Target, a beta-galactosidase-like protein from Mycoplasmopsis: MIFDSLKNIDKYQTKYPEVNHALSLLKEIKFDELKLGPNIINEAIKVVKLDFQDAYPELKFGEVHEKFVDIHVYGGTCDEIIYYDEDLHFTKDDILLEDLTYDLYLVKVKEYTNKIILKPNTFALFFPGEFHAPKISNQKFTKINKYVVKIKVN

Starting design, a 90-residue minibinder: MKVDFEASPAELLEAVQSGQLEKRLNDLVEPNVVLEILRVVSFDVTEEEFHMIAQVRLTDKDDGSSRDVLVKFFNVTPDRVRAIEVASLD

The two are predicted to dock like this:
């Protein structure tokens, strides 16, 4: 995983040309002009605009992808807690939902200690196989506004 | 839980954007149930396809007991979207 300021994007080069391209585009994308939901950039890259729900205070489950890299970009409403584990070991009994059409495993979680706080001018990148549980906040009645760049790499 | 919307993806997207989706779900569930959408987990919508996974709380009006579930929304046809419980979050 990568967590950093948007001003530091040029420090990163991954093994995925598509991800490196998406990182370079983060400075150029006019996020406020995007429509709600998915916005197609090219064959590998889409940007999902999310601005319509309260943050949840409880960590019960998170996500794993096998074919996509996710880049979470701050959306301008509130700070967001994202729990993560770069090397989570889980079994079939831990899987709440498998949705292969959308490259999604939802995995139940008992305990986690790793977290970042998605703040103004920051991003968080998760490689395939990396567990992440986004959309968490300790603040009551907090709405999440964010962008998720999805890059197909497998 | 299982309900069907007679709506296109665009019509359901508009319901989401206007904050009306929860009310429409409550019109379709059993009369003794109160449904709350706690958060959207996955959201992929095009002109042709509505796909969403949400964490939902179902409360029995009679005794106040509740349970949290995952609900998947997907197209059965271009003008019919199904919302169905796919996991329990006990």
């Amino acid at each position: 995983m990568i967590f950093d300021s948007l001003k530091n994007i040029d420090k990163y080069q991954t093994k995925y040309p598509e991800v490196n391209h998406a990182l370079s585009l983060l400075k150029e994308i006019k996020f406020d002009e995007l429509k709600l939901g998915p916005n197609i950039i090219n064959e590998a890259i889409k940007v999902v605009k999310l601005d319509f729900q309260d943050a949840y205070p409880e960590l019960k489950f998170g996500e794993v992808h096998e074919k996509f890299v996710d880049i979470h970009v701050y959306g301008g409403t509130c700070d967001e807690i994202i729990y993560y584990d770069e090397d989570l070991h889980f079994t079939k009994d831990d899987i709440l939902l498998e949705d292969l059409t959308y490259d999604l495993y939802l995995v139940k979680v008992k305990e986690y200690t790793n977290k970042i706080i998605l703040k103004p001018n920051t991003f968080a990148l998760f490689f395939p196989g990396e567990f992440h549980a986004p959309k968490i906040s300790n603040q009551k009645f907090t709405k999440i506004n964010k962008y998720v760049v999805k890059i197909k790499v497998n | 839980m299982k309900v069907d919307f007679e709506a296109s993806p665009a019509e359901l997207l508009e319901a989401v954007q206007s904050g009306q989706l929860e009310k429409r779900l409550n019109d379709l569930v059993e009369p003794n149930v109160v449904l709350e959408i706690l958060r959207v987990v996955s959201f992929d919508v095009t002109e042709e396809e509505f796909h969403m996974i949400a964490q939902v709380r179902l409360t029995d009006k009679d005794d106040g007991s509740s349970r949290d579930v995952l609900v998947k929304f997907f197209n059965v046809t271009p003008d019919r979207v199904r919302a169905i419980e796919v996991a329990s979050l006990d």

The site consisted of target strands and loops offering aromatic side chains (Phe52, Tyr56, Phe61, Tyr102), leucines (Leu36, Leu96, Leu97, Leu106) and charged groups such as Asp99 and Lys135. The binder met them with strands 2 to 5 and part of its first helix. All structures and binding effects here were computed, with none measured.

## Step 1: I53G

The I53G variant looked like a far worse binder than the starting design in the prediction. Ile53, on binder strand 3, had rested against target Leu97, and with glycine there the complex could not be modelled reliably. Glycine removes the hydrophobic side chain and is a poor strand former, so both packing and fold may have suffered. The start remained the running best.

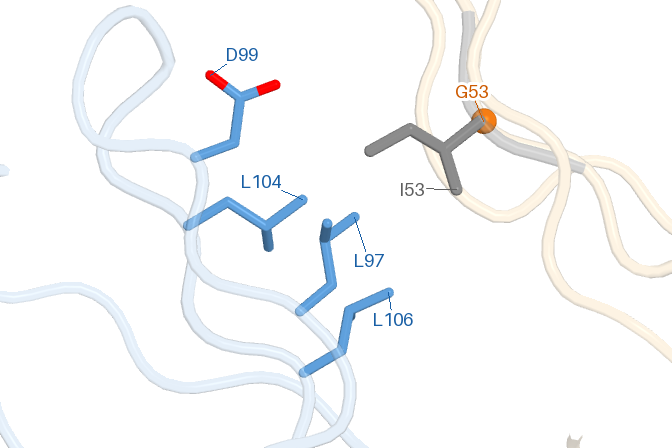
I53G laid onto the earlier pose, with the old side chain gray, the new residue orange, and target Leu97, Asp99, Leu104 and Leu106 blue. Throughout, dashed lines are the polar contacts of just the one model drawn; the discussion ignores those that don't recur across predictions.

## Step 2: R57Y, L70I, K72Q, L89I

Together, R57Y, L70I, K72Q and L89I were predicted to strongly disfavor complex formation, and were dropped. Binder Leu70 and Leu89 had covered target Phe61 and Leu96, Lys72 had paired with target Asp99, and Arg57 had grazed target Tyr56. No dependable pose emerged. Glutamine cannot keep the salt bridge, which is one possible cause among several.

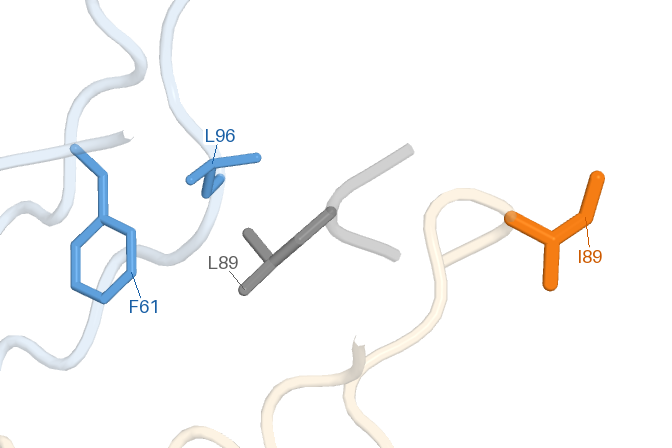
L89I laid onto the earlier pose, beside target Phe61 and Leu96.

## Step 3: R39Q

On binder strand 2, R39Q strengthened predicted binding and became the running best. Arginine had lain against target Tyr56 and Phe61 and hydrogen-bonded to the Pro134 backbone. Glutamine instead hydrogen-bonded to target Lys135. A neutral amide plausibly suited that lysine's neighborhood better than another positive charge.

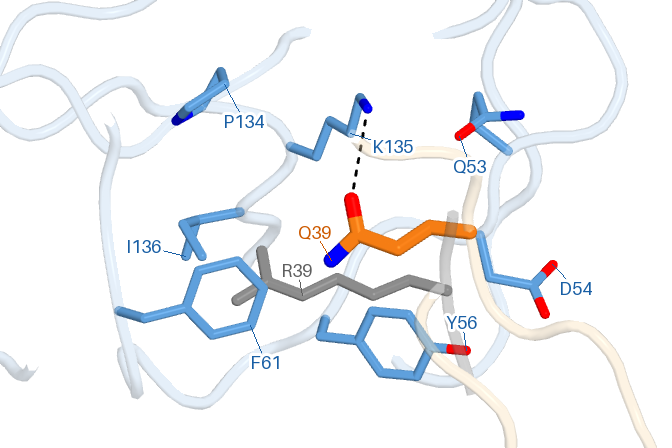
R39Q with target Tyr56, Phe61, Pro134 and Lys135.

## Step 4: Q17N, L38F, V41I, E49R

Due to Q17N, L38F, V41I and E49R, the modelled interaction was badly undermined, and none was kept. Binder Asn17 lost a hydrogen bond to the target Leu36 backbone and Arg49 lost one to target Tyr102, while Ile41 still met target Phe61 and Leu106. Binder residue 38 moved its backbone pairing from target Asp54 to Ala55, and binder Val40 lost its backbone bond to target Gln53. The added bulk may have pushed strand 2 out of alignment.

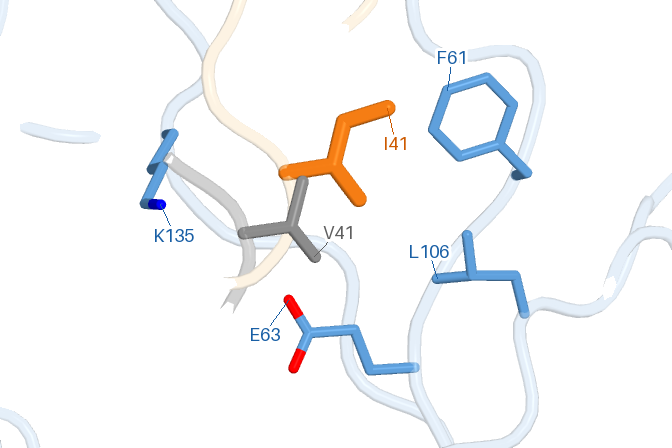
V41I with target Phe61, Glu63, Leu106 and Lys135.

## Step 5: Q17R, E49I, Q55F, L70I

The variant with Q17R, E49I, Q55F and L70I looked like a better predicted binder than the running best, and all four were carried forward. On binder strand 3, Gln55 had only brushed target Phe61, whereas Phe55 packed against target Tyr56, Lys60 and Phe61. On strand 4, Ile70 settled onto target Phe61 and Leu106, where leucine had sat loosely.

Binder Arg17 and Ile49 gave up hydrogen bonds to target Leu36 and Tyr102. Better burial of the aromatic patch probably outweighed those losses, though no mutation was tested alone.

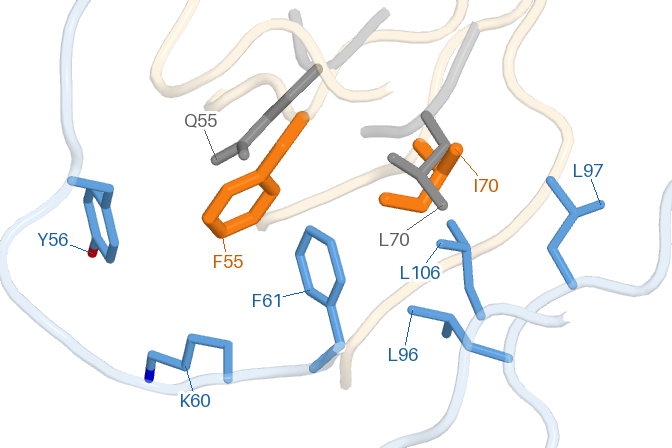
L70I and Q55F with target Tyr56, Lys60, Phe61 and Leu106.

## Step 6: R17D, V40M, D44I, I53L

R17D, V40M, D44I and I53L were computed to disfavor complex formation heavily, so the running best stood. Binder Met40 lost valine's packing with target Phe52 and its backbone bond to Gln53. Binder Asp17 stayed marginal, Ile44 still met target Tyr102, and Leu53 kept target Leu97 while reaching Tyr102. Replacing two beta-branched residues, which favor strands, may have loosened the sheet.

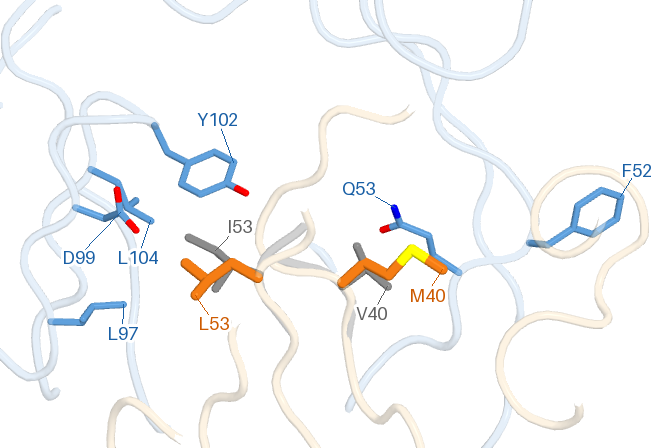
V40M and I53L with target Phe52, Gln53, Leu97 and Tyr102.

## Step 7: Q39E

The amide-to-acid mutation Q39E in the binder greatly weakened predicted binding and was discarded. Glutamate kept glutamine's contact with target Lys135 and added a salt bridge to it, but also sat near target Glu63. Binder Val16 and Val40 both came off target Phe52. Repulsion and lost packing apparently cost more than the ion pair returned.

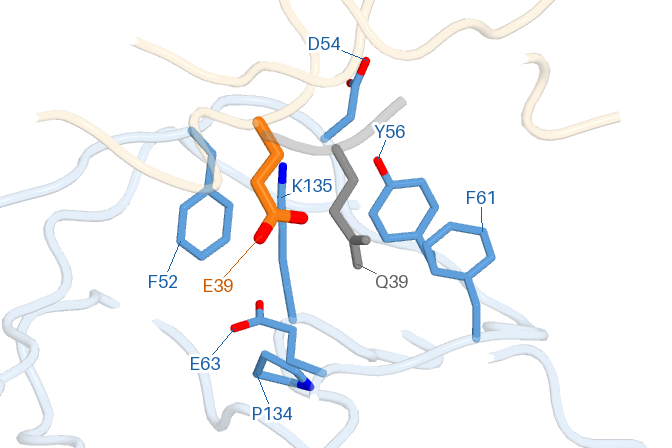
Q39E with target Phe52, Glu63 and Lys135.

## Step 8: K2L, R17E, S18T, Q39N

With K2L, R17E, S18T and Q39N, the predicted interaction was undermined, and the set was dropped. Binder positions 2 and 18 had no lasting target contact before or after, and Glu17 leaned more firmly on target Leu36. Binder Asn39 exchanged packing against target Lys135 for a bond to its backbone and contact with Leu59. The shorter amide may have fitted less well, but its effect was not isolated.

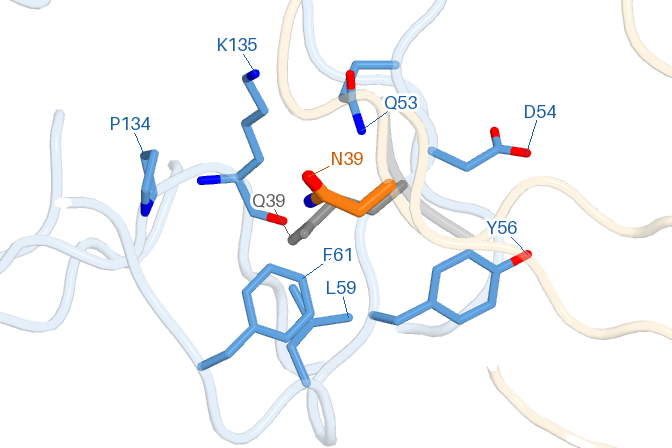
Q39N with target Leu59, Phe61 and Lys135.

## Step 9: S65T

The S65T variant looked like neither a better nor a worse binder than the running best in the prediction. Neither residue at this spot on binder strand 4 engaged the target consistently, so the extra methyl group presumably had nothing to act on. Serine stayed.

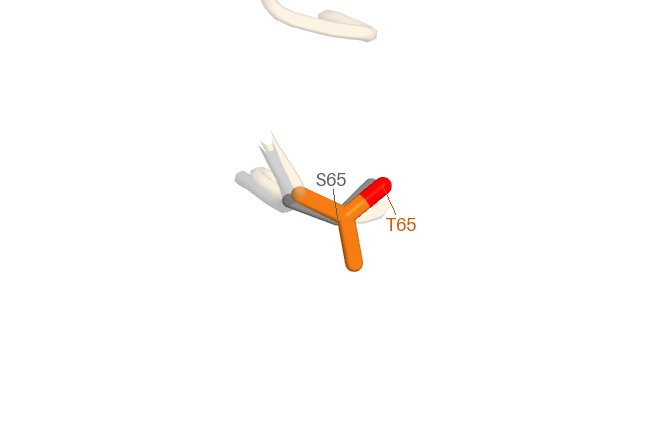
S65T, with no target residue near enough to draw.

## Step 10: V40Y, I53L, D68W, K72M

V40Y, I53L, D68W and K72M were predicted to strongly disfavor complex formation and were not kept. The pose moved. Binder Tyr40 retained its backbone bonds but lost packing with target Phe52 and Gln53, and Met72 could not form the salt bridge to target Asp99. Binder Leu53 still met target Leu97, and Trp68 found target Leu59, which seemingly fell well short of compensating.

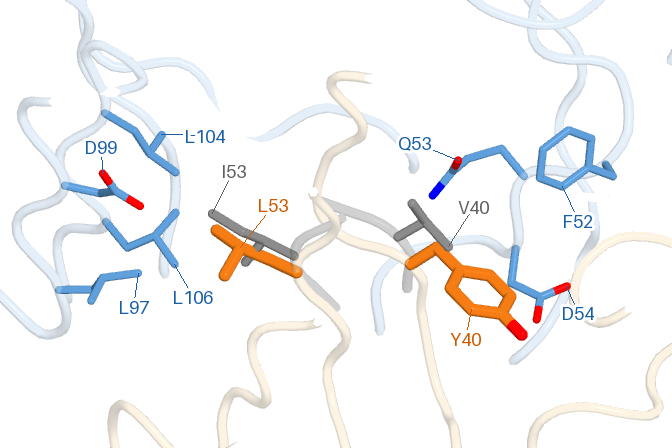
V40Y and I53L with target Phe52, Gln53, Leu97 and Asp99.

## Step 11: Q39R

The reversion Q39R in the binder weakened predicted binding, so glutamine stayed. Arginine left target Lys135 to pack against Phe61 and bond to its backbone, while binder Val41 lost hold of that ring and Val16 left target Phe52. This agreed with step 3: a long cation seemed a poorer fit here.

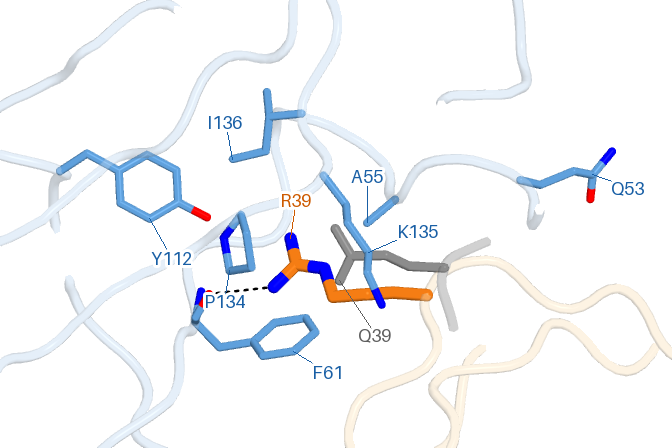
Q39R with target Phe61, Pro134 and Lys135.

## Step 12: Q39I

Due to Q39I, the computed interaction was undermined, and the running best was unchanged. Isoleucine lay against target Tyr56 instead of Lys135. Nearby, binder Val41 lost both its contact with target Phe61 and its backbone bond to Lys135, suggesting that a branched, nonpolar residue disturbed the seating of strand 2.

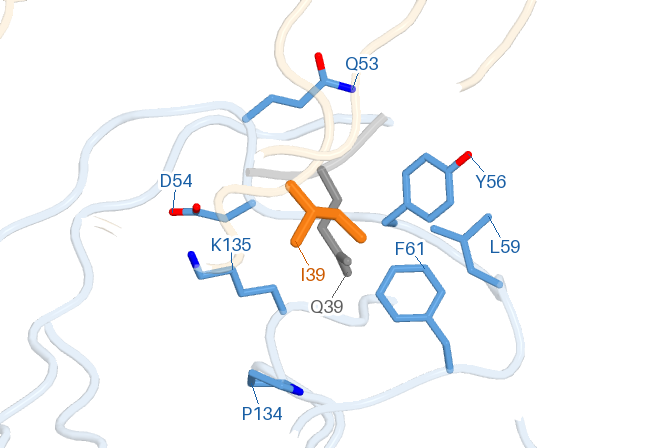
Q39I with target Tyr56, Phe61 and Lys135.

## Step 13: K72N

The K72N variant looked like a worse predicted binder than the running best and was dropped. Lys72, on binder strand 4, had formed a salt bridge with target Asp99. The short, neutral asparagine merely grazed target Leu97, and the binder shifted. As a single mutation, this was the cleanest evidence that the ion pair helped position the binder.

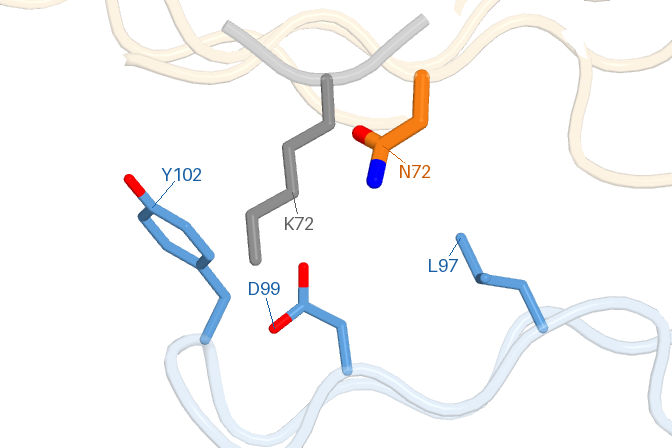
K72N with target Leu97, Asp99 and Tyr102.

## Step 14: V16M

V16M was predicted to disfavor complex formation, and valine was retained. Val16, on binder helix 1, had sat against target Phe52, while methionine only skimmed target Leu36 and Gly37. Binder Phe43 also lost contact with target Leu36. The longer, flexible chain probably could not use the space that valine filled.

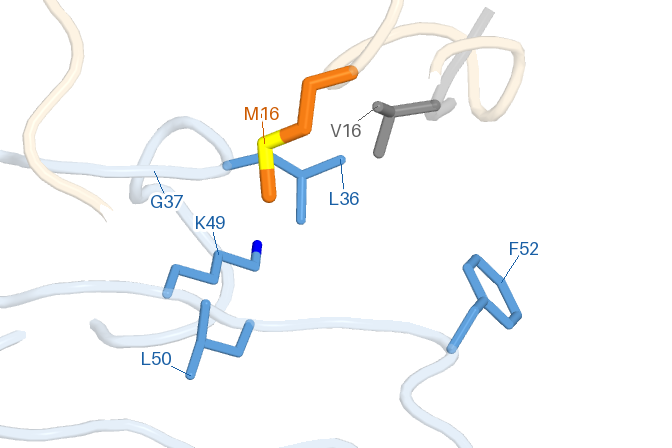
V16M with target Leu36, Gly37 and Phe52.

## Step 15: F43M, I70K, K72L, L89M

Combined in the binder, F43M, I70K, K72L and L89M greatly weakened predicted binding and were discarded. No trustworthy pose was found, so only the old contacts offered clues. Binder Phe43 had covered target Leu36, Gly37, Leu50 and Phe52, and Leu89 had met target Lys60 and Leu96. The set also put a charge where binder Ile70 had faced target Phe61 and Leu106, and removed the partner of target Asp99. Any of these could have contributed.

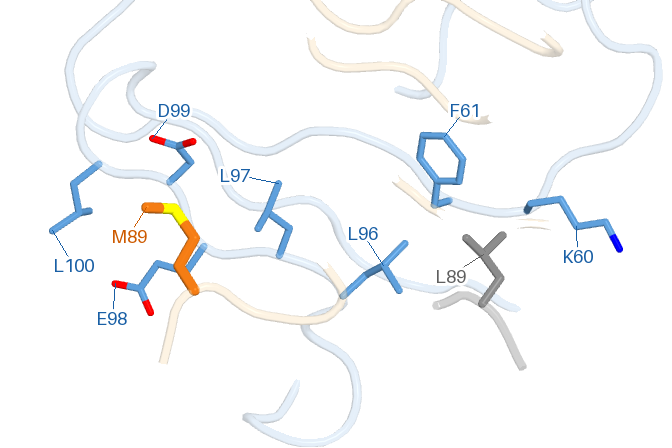
L89M laid onto the earlier pose, near target Lys60, Phe61 and Leu96.

## Step 16: L13R, I53V, F55Q, D62R

Due to L13R, I53V, F55Q and D62R, the modelled interaction was severely undermined, and the running best held. Binder position 13 remained at the fringe of target Leu36, position 62 stayed off the interface, and Val53 kept target Leu97 while adding Leu104. Binder Gln55 touched target Leu59 and Phe61 but no longer Tyr56 or Lys60. Losing the aromatic ring is a reasonable suspect, though not a proven one.

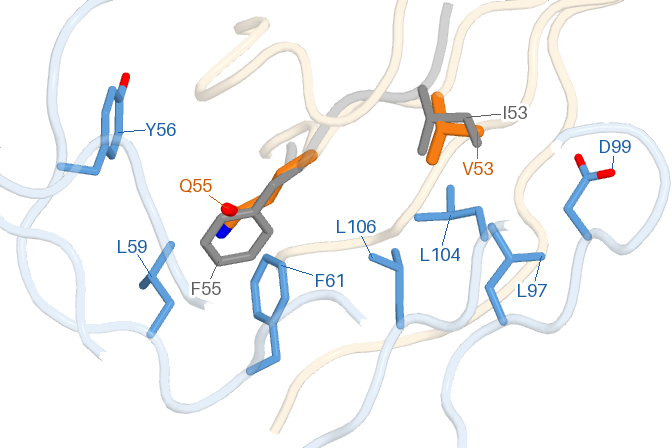
I53V and F55Q with target Tyr56, Phe61, Leu97 and Leu104.

## Step 17: Q39L

The Q39L variant looked like a worse binder than the running best when modelled, and was not kept. Leucine stayed against target Lys135 and reached Phe61, but binder Val41 and Ile70 both lost that ring. The new hydrophobic contact appeared to come at the expense of existing ones.

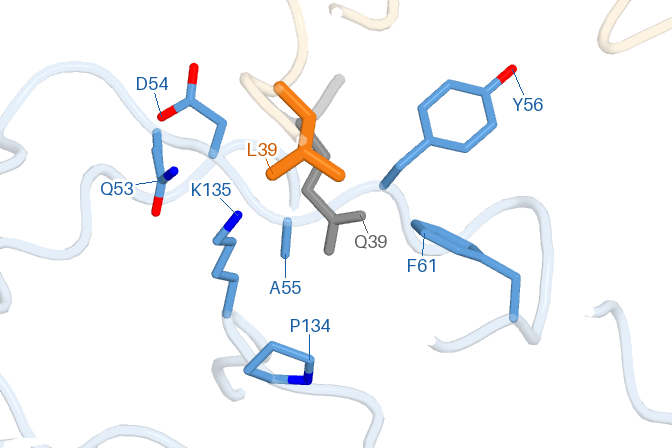
Q39L with target Tyr56, Phe61 and Lys135.

## Step 18: V40E

V40E was predicted to favor complex formation and was kept. On binder strand 2, valine had packed against target Phe52 and Gln53, with backbone bonds to Gln53 and Lys135. Glutamate lay along target Tyr56 and formed a salt bridge with Lys135.

The pose shifted too: binder Leu13 gained target Leu36, Val16 a backbone bond to target Lys143, and Arg17 contact with target Phe52, while Val41 left target Leu106. The benefit may therefore reflect both the ion pair and the reseating.

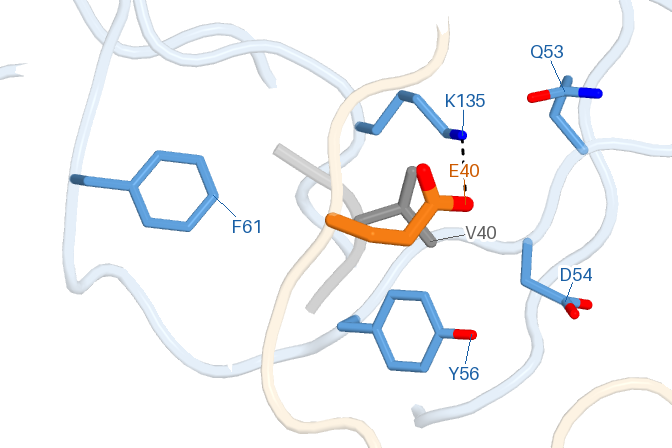
V40E, with the old binder laid onto the new pose, beside target Gln53, Tyr56 and Lys135.

## The resulting design

The best design overall carried Q17R, R39Q, V40E, E49I, Q55F and L70I. It was predicted to bind far better than the start, with a confidently modelled interface.

Final sequence: MKVDFEASPAELLEAVRSGQLEKRLNDLVEPNVVLEILQEVSFDVTEEIFHMIAFVRLTDKDDGSSRDVIVKFFNVTPDRVRAIEVASLD

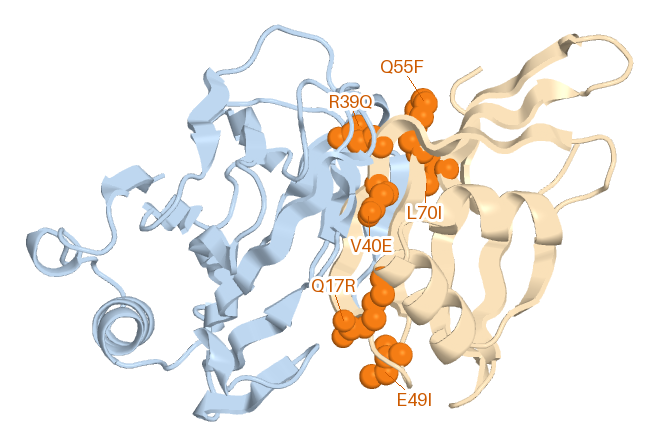
The whole final complex, with the target pale blue, the binder pale orange, and side chains that differ from the start as orange spheres.

## What this target wants

On binder strand 2, the predictions favored glutamine at 39 and glutamate at 40, the latter pairing with target Lys135. Placement mattered, since an acid at 39 also approached target Glu63. Arginine, isoleucine and leucine at 39 fared worse than glutamine as well, although all these comparisons preceded the last pose shift. Afterwards, binder Gln39 bonded to the backbone of target Lys60 and Phe61.

Across the sheet, the favored designs covered target Phe61 with hydrophobic binder residues Val41, Phe55 and Ile70, and target Leu97 with Ile53. Support for Phe55 and Ile70 came only from combined mutations. Single mutations supported a compact valine at binder position 16 and a lysine at 72 to reach target Asp99.

The predictions argued against glycine at 53, methionine at 16 and removing the charge at 72. Less directly, they also argued against bulkier hydrophobic residues at 38, 40 and 41, which appeared only in combinations that fared much worse.